# Fitting a minibinder to the sheet and helix of a GIY-YIG nuclease family protein

An arginine projected from one of the target's strands, its long charged side chain lying beside a patch of isoleucines and leucines. The target was a GIY-YIG nuclease family protein from a Deltaproteobacteria bacterium, and a 93-residue minibinder laid two helices across this surface. All structures and binding outcomes here were computed predictions, not measurements.

Target sequence: MAQVILYQVINIDREEMFFGTTSVELEKEVERLSKLGANGPMKEWKKGDILQWRPLTEKIDENVAKTLHAEIQKKTPPNKFRVIQT

Starting binder: DEESRVRSLFGEGGEEEDEEEREERRRRRRRRMLKFMALAALNRELMSRVTEILRSSKGESPEEVVKKISDLLDEAMKRMNRLLEAMDAEEED

The two are predicted to dock like this:
Amino acid sequence: MAQVILYQVINIDREEMFFGTTSVELEKEVERLSKLGANGPMKEWKKGDILQWRPLTEKIDENVAKTLHAEIQKKTPPNKFRVIQT
Amino acid sequence: DEESRVRSLFGEGGEEEDEEEREERRRRRRRRMLKFMALAALNRELMSRVTEILRSSKGESPEEVVKKISDLLDEAMKRMNRLLEAMDAEEED
């Protein structure tokens, strides 16, 4: 049974965030996303921005995680933070 | 001695303004770090509650588990928003 975490990446300086799921270590997932450049959710983020990434769940069933990911993205974003869709 | 503020103002602007700019950068950096720490603490609480739901929901349908976690995540997003708004309001003082 495939197991993934639901995670969040926050850019404190830009007041932006996005969500995702991954089966690999979160630090490696964030590194991968940072290398996507113009094709990724970090395309406008700058070197030196303060980032915080964190798991939102322990490893759970992949289909549950996908559903939660879709749900949380549809929810109203924080007044101060913009949610980048992924 | 305690009148360093007066000396700064009278320094003819240039160097005095540079020091104020440095202090503003330090204040911004400190604010960012406080936000970072507060958000980390909130996440720690969230993770604990999600873990509890997952452990206590054995036998429940997948739909019910998703609903519980989704409601919790929604609450957490709203708490994060209120926390950030409160921290911004404090800085105006």

Each mutant was made from the running best, initially this starting binder, and compared with it.

## The binder's helices around target Arg54

The first mutant combined M47Y and V66D. Binder Met47 had rested on target Pro55, Leu56 and Thr57, and Val66 on target Thr67 and Leu68. Predicted recognition was far poorer than in the running best. No reliable pose emerged. Crowding by tyrosine or a charge beside target Leu68 could each have been responsible.

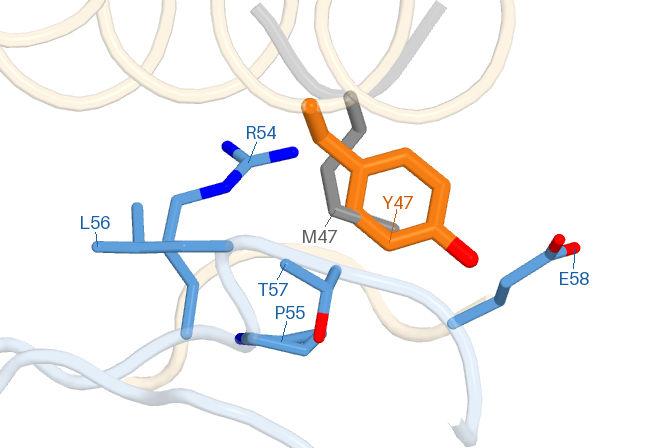
M47Y, with the old side chain in gray, the new one in orange and target Arg54 through Glu58 in blue. Only one of the repeated predictions is pictured each time, with dashes for its possible hydrogen bonds; a bond that most other predictions lack is treated as absent in the text.

V50Y replaced a valine that lay against target Thr57. The computed verdict was strongly destabilizing for binding. The tyrosine met target Leu56 instead, and binder Lys35 lost its salt bridge to target Glu15. The ring was probably too large for the valine's place.

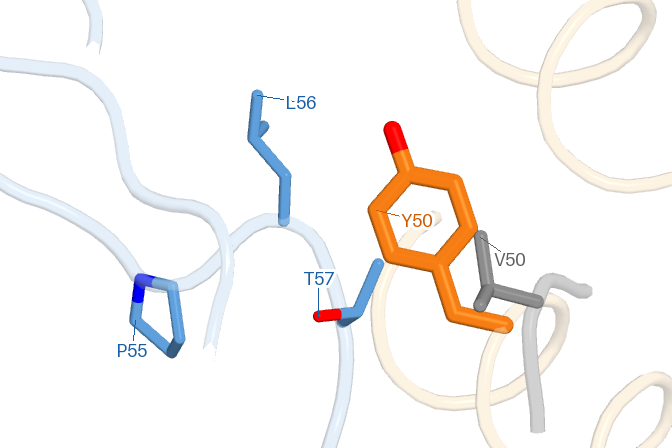
V50Y beside target Pro55, Leu56 and Thr57.

Next came K35E with N43K. Binder Lys35 had touched target Ile12 and paired with Glu15, while binder Asn43 leaned on target Arg54 and hydrogen-bonded to the Pro55 backbone. If these replacements were made, binding would be expected to suffer. In a different pose, the glutamate only grazed target Asn79 and the lysine sat against target Arg54. Both replacements introduced a charge matching an original target neighbor, suggesting repulsion.

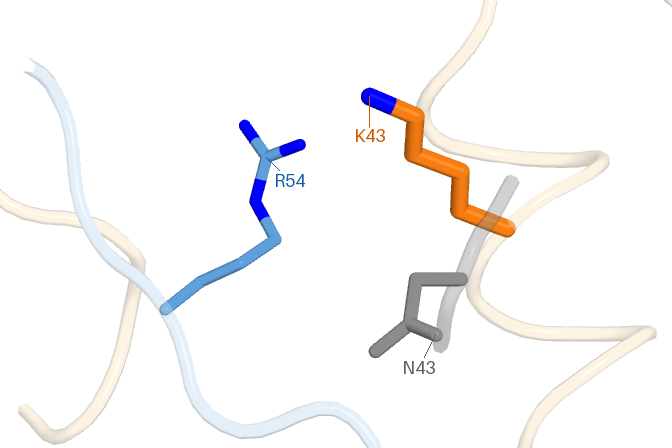
N43K near target Arg54, with the old binder laid onto the new pose.

L39F and L73A changed two leucines, the former bonded through backbone to target Arg54 and the latter touching target Leu56. Modelled recognition was poorer. The pose shifted, with the phenylalanine on target Ile10 and Met17 and the alanine on target Lys75. Adding bulk to one helix while trimming the other may have tilted the binder.

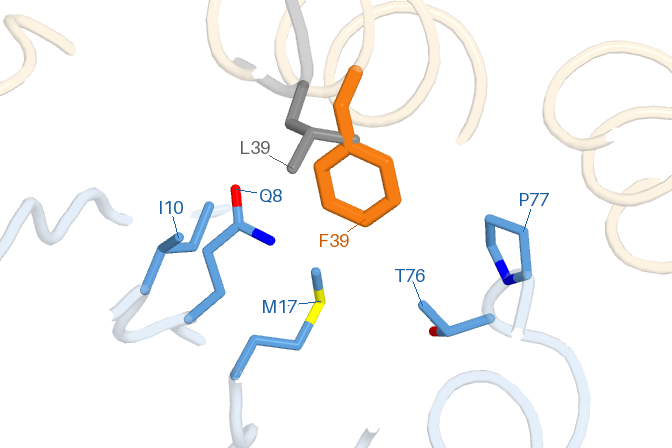
L39F near target Gln8, Ile10 and Met17, with the old binder laid onto the new pose.

L39D and A40Y changed the same Leu39 and its neighbor, which had only brushed target Gln52 and Arg54. The pair was predicted to be severely destabilizing for binding, and no dependable pose was found. Burying a carboxylate near target Ile10 would be costly, though the tyrosine might also have interfered.

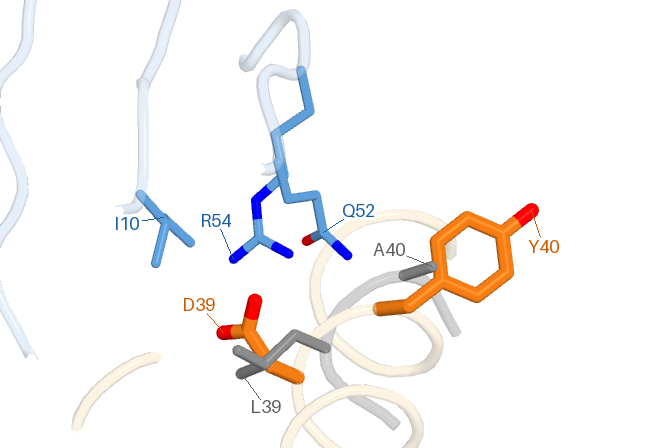
L39D and A40Y laid onto the earlier pose, near target Ile10, Gln52 and Arg54.

R32Y and A40F changed that alanine and an arginine that had touched target Ile50 and formed a salt bridge with target Asp13. By the prediction, making them would compromise binding. The pose moved, putting the tyrosine on target Ile12 and the phenylalanine on target Gln52 and Arg54. The new packing apparently did not repay the lost interactions, including the salt bridge.

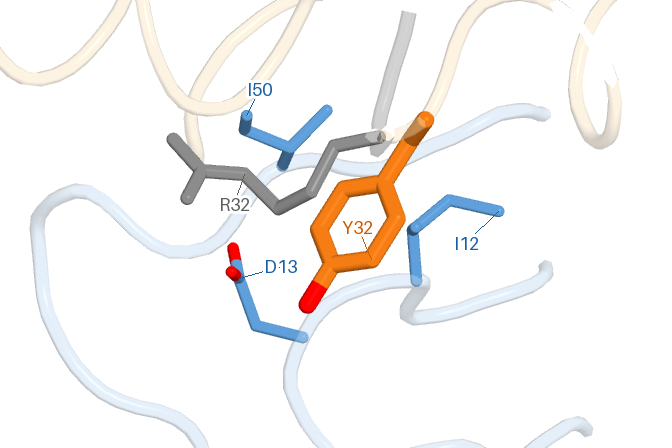
R32Y near target Ile12, Asp13 and Ile50.

L39G came with N81D. Besides the leucine by target Arg54, this changed an asparagine that hydrogen-bonded to the backbone of target Asn79 and Lys80. Predicted recognition was much poorer, with no trustworthy pose. Glycine tends to loosen helices and aspartate cannot donate hydrogen bonds as an amide does, so either could have hurt.

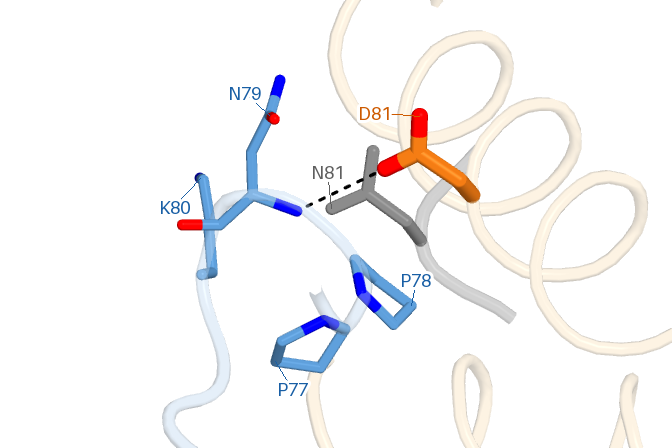
N81D beside target Pro77, Pro78, Asn79 and Lys80.

## The target's strand around Gln52 and its surroundings

V6G removed a side chain in the binder's N-terminal strand that had no lasting target contact. The computed verdict was stabilizing for binding, and this mutant became the running best. The glycine made no steady contact either, although binder Met80 gained target Ile10 and binder Asn81 traded target Pro78 for Phe81. These distant changes did not clearly explain the gain.

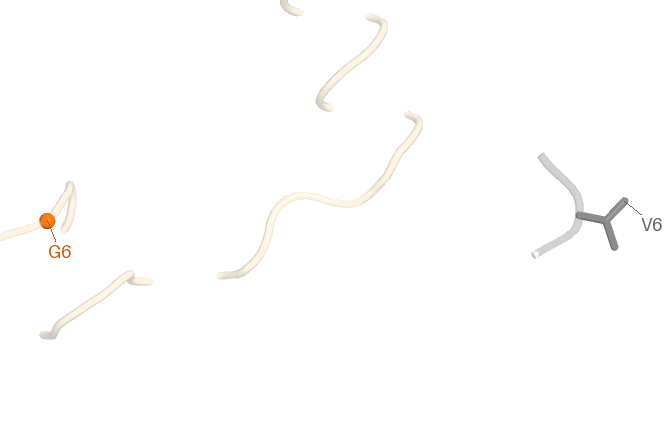
V6G, with the old binder laid onto the new pose and no target residue close enough to draw.

F36S replaced a ring that lay on target Ile12 and Gln52. If it were made, binding would be expected to suffer badly. The serine kept the backbone hydrogen bond to target Gln52 and added a side-chain one, but the packing vanished. As a lone replacement, it suggested that covering this nonpolar surface mattered more than an extra polar bond.

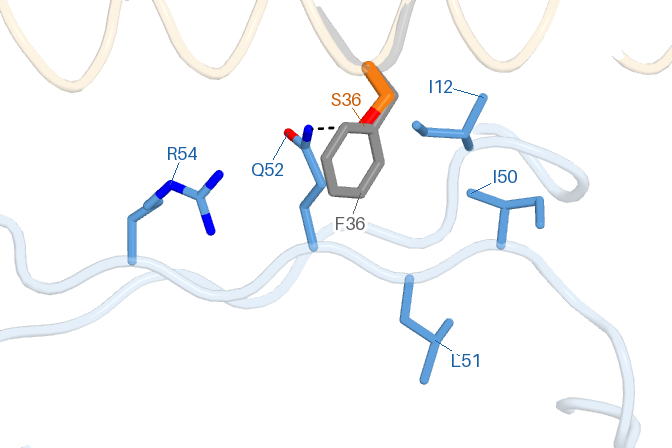
F36S near target Ile12, Ile50 and Gln52.

L39T was paired with S70R. Binder Leu39 now sat on target Ile10 and Ile12, and binder Ser70 hydrogen-bonded to target Glu71 and Lys75. Modelled recognition was far poorer. The threonine bonded to target Gln52 and the arginine formed a salt bridge with target Glu71, while binder Lys35 and Phe36 came off target Ile12. Polar gains again seemed a poor exchange for hydrophobic cover.

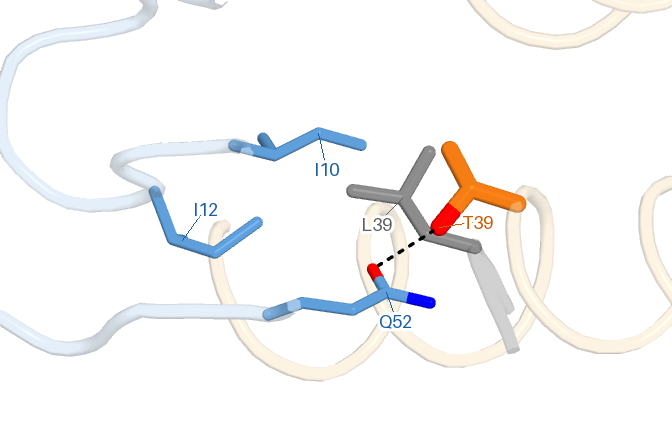
L39T near target Ile10, Ile12 and Gln52.

S4V and R7A changed two N-terminal residues without steady target contacts. Making them was predicted to improve binding, and both were carried forward. The valine settled on target Gln52 and Arg54, while the alanine touched target Trp53 and paired backbones with target Leu51. Binder Arg5 also paired backbones with target Trp53 and formed a salt bridge with target Glu27. The binder's strand appeared to extend the target's sheet, though neither replacement could be credited alone.

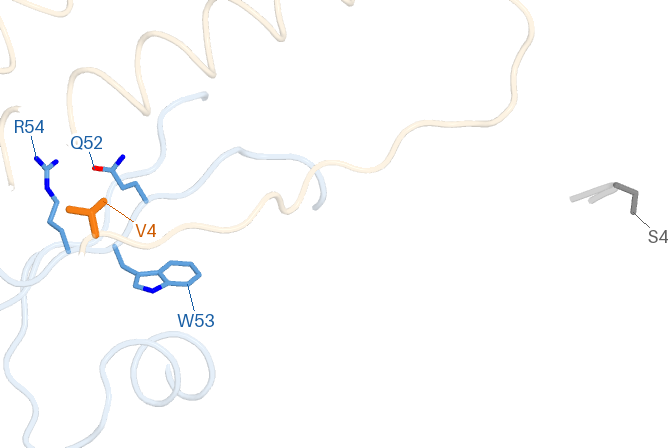
S4V near target Gln52, Trp53 and Arg54, with the old binder laid onto the new pose.

N43Q and M80I altered the asparagine bonded to the backbone of target Pro55 and a methionine resting on target Met17. The prediction was strongly destabilizing for binding. The glutamine stayed on target Arg54 but bonded to Gln8, and the isoleucine moved to target Pro78 and Phe81. A longer amide or a branched side chain may have spoiled the fit despite similar chemistry.

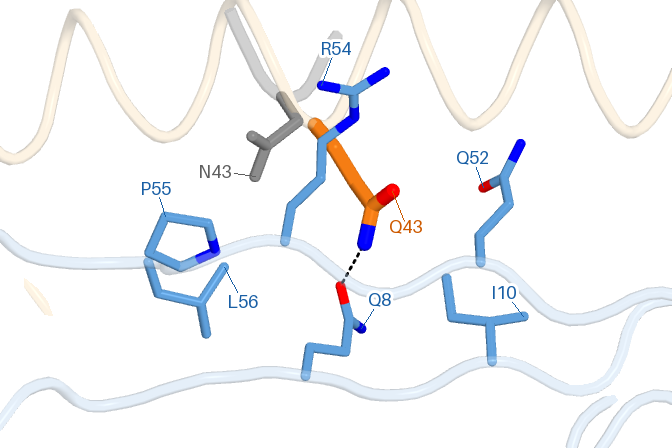
N43Q near target Gln8, Arg54 and Pro55.

A7S and L42F changed the alanine paired with target Leu51 and a leucine that skimmed target Arg54. With these made, modelled binding was badly compromised. Neither new residue held a target contact, binder Val4 lost its packing, and binder Arg5 lost its salt bridge. The strand had probably peeled away.

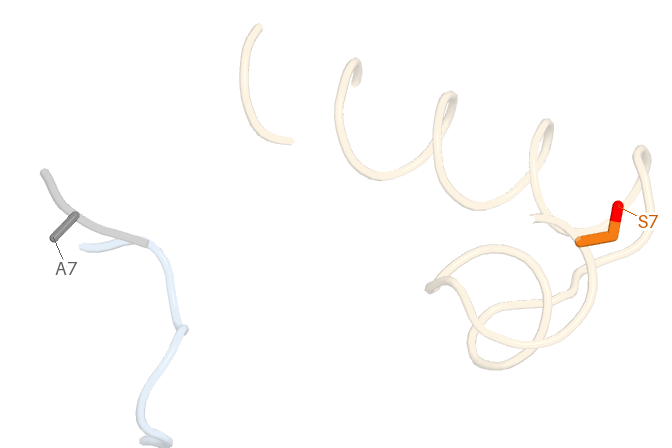
A7S, with the old binder laid onto the new pose and no target residue within drawing range.

A40E and E85D changed residues in glancing contact, the alanine with target Gln52 and Arg54 and the glutamate with target Lys80. Predicted recognition fell far below the running best. The aspartate gained a salt bridge to target Lys80, but the new glutamate hardly reached target Gln52, and binder Phe36 and Leu39 lost their hold on target Ile12. That lost packing was the likelier cause.

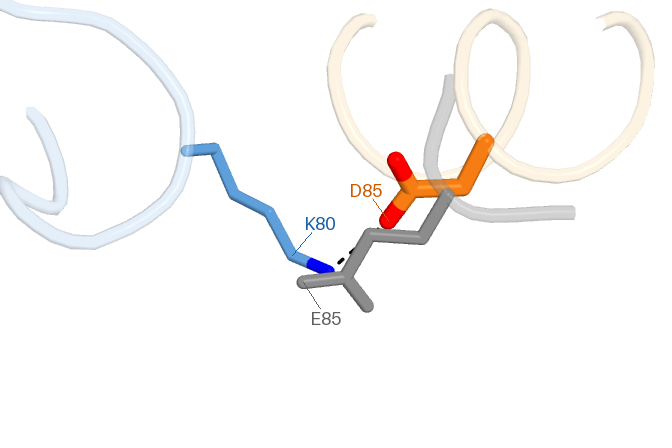
E85D beside target Lys80.

R5A and S70A trimmed the arginine engaging target Glu27 and Trp53 and the serine bonded to target Glu71 and Lys75. The computed verdict was heavily destabilizing for binding. Binder Ala5 kept no steady contact, and binder Ala70 merely grazed target Leu68 and Glu71. Losing either set of polar interactions could have accounted for it.

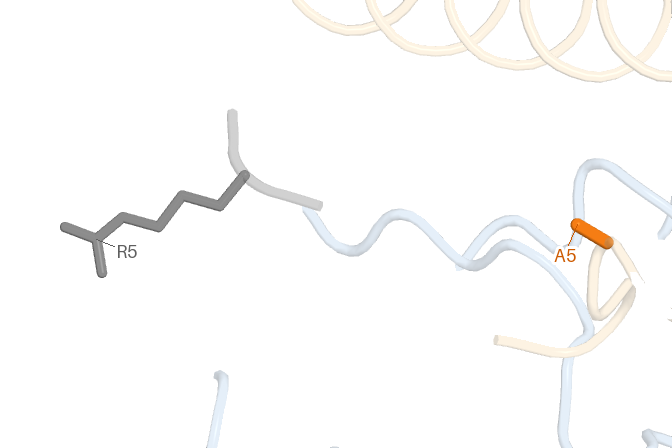
R5A, with the old binder laid onto the new pose and no target residue near enough to show.

L42K replaced the leucine at the fringe of target Arg54. If it were made, binding would be expected to weaken greatly. The lysine found no steady partner, and binder Ser70 lost its bond to target Glu71. The local contacts explained little. Since the phenylalanine mutant also fared poorly, leucine may have supported the binder's own structure.

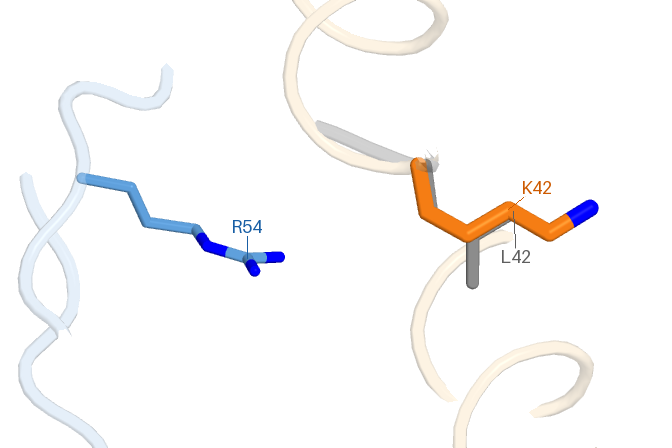
L42K near target Arg54.

## The target's Glu58 loop and adjoining helix

D1S and T51K changed the binder's first residue, which had no steady contact, and a threonine hydrogen-bonded to target Glu58. Predicted recognition improved, making this the running best. The serine stayed free, while the lysine lay against target Glu58. Opposite charges plausibly helped, but no salt bridge appeared and the replacements were not tested separately.

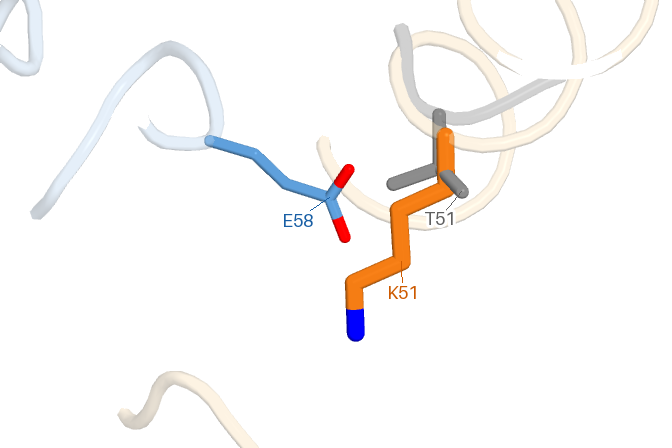
T51K beside target Glu58.

L73F enlarged a leucine touching target Leu56 and Ile72. The computed verdict was roughly neutral for binding, so leucine stayed. The ring additionally reached target Leu6, Leu68 and Lys75, but binder Lys35 and Leu39 lost target Ile12 and Ile10, respectively. Gains on one helix seemed to offset losses on the other.

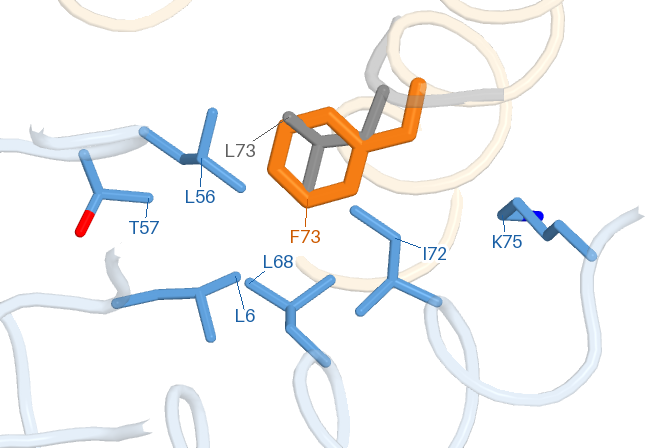
L73F among target Leu6, Leu56, Leu68, Ile72 and Lys75.

S70T added a methyl group to the serine bonded to target Glu71. Making it was predicted to compromise binding. The threonine leaned on target Lys75 without that hydrogen bond. Together with the arginine and alanine mutants, this suggested that a small, unbranched hydroxyl side chain fitted best.

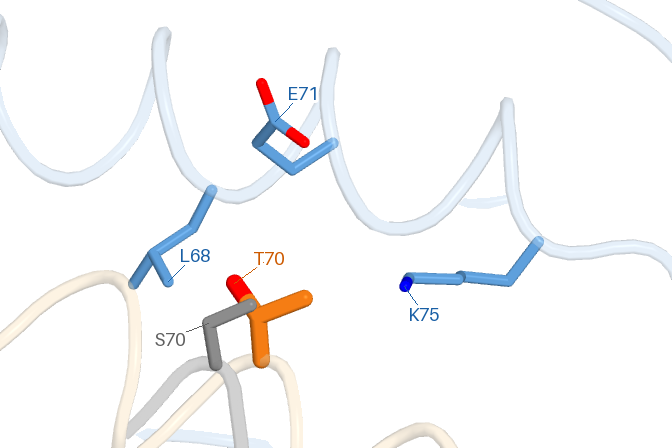
S70T near target Leu68, Glu71 and Lys75.

## The whole interface

The overall best design carried D1S, S4V, V6G, R7A and T51K. It had a confidently modelled interface and was predicted to bind far better than the start.

Final binder: SEEVRGASLFGEGGEEEDEEEREERRRRRRRRMLKFMALAALNRELMSRVKEILRSSKGESPEEVVKKISDLLDEAMKRMNRLLEAMDAEEED

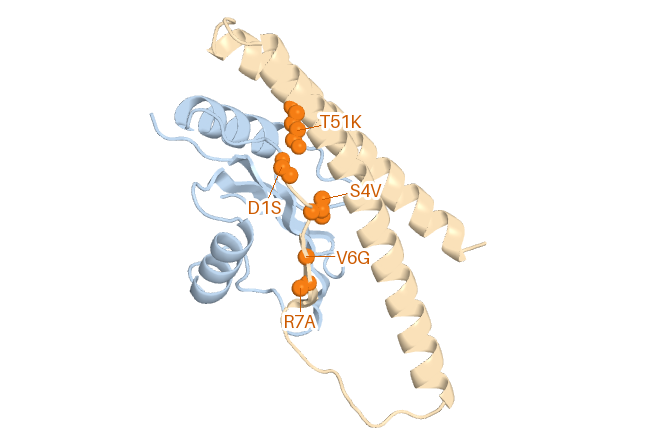
The final complex, with the target in pale blue, the binder in pale orange and side chains differing from the start as orange spheres.

The predictions favored hydrophobic cover from binder Phe36 and Leu39 over target Ile10 and Ile12, and a compact Val50 against target Thr57. Binder Met47 and Val66 supplied further nonpolar packing, while position 73 accepted leucine or phenylalanine. The favored polar pairings were binder Arg32 with target Asp13, binder Ser70 with target Glu71, and binder Asn43 and Asn81 with the target's backbone. Much of this evidence came from paired replacements.

The predictions also favored binder Lys51 near target Glu58 and an N-terminal run of Val4, Arg5, Gly6 and Ala7, although that strand was not among the final model's main contacts. They disfavored replacing binder Leu42, placing positive charge near target Arg54 or acids against hydrophobic surface, and trading nonpolar packing for an extra hydrogen bond or salt bridge.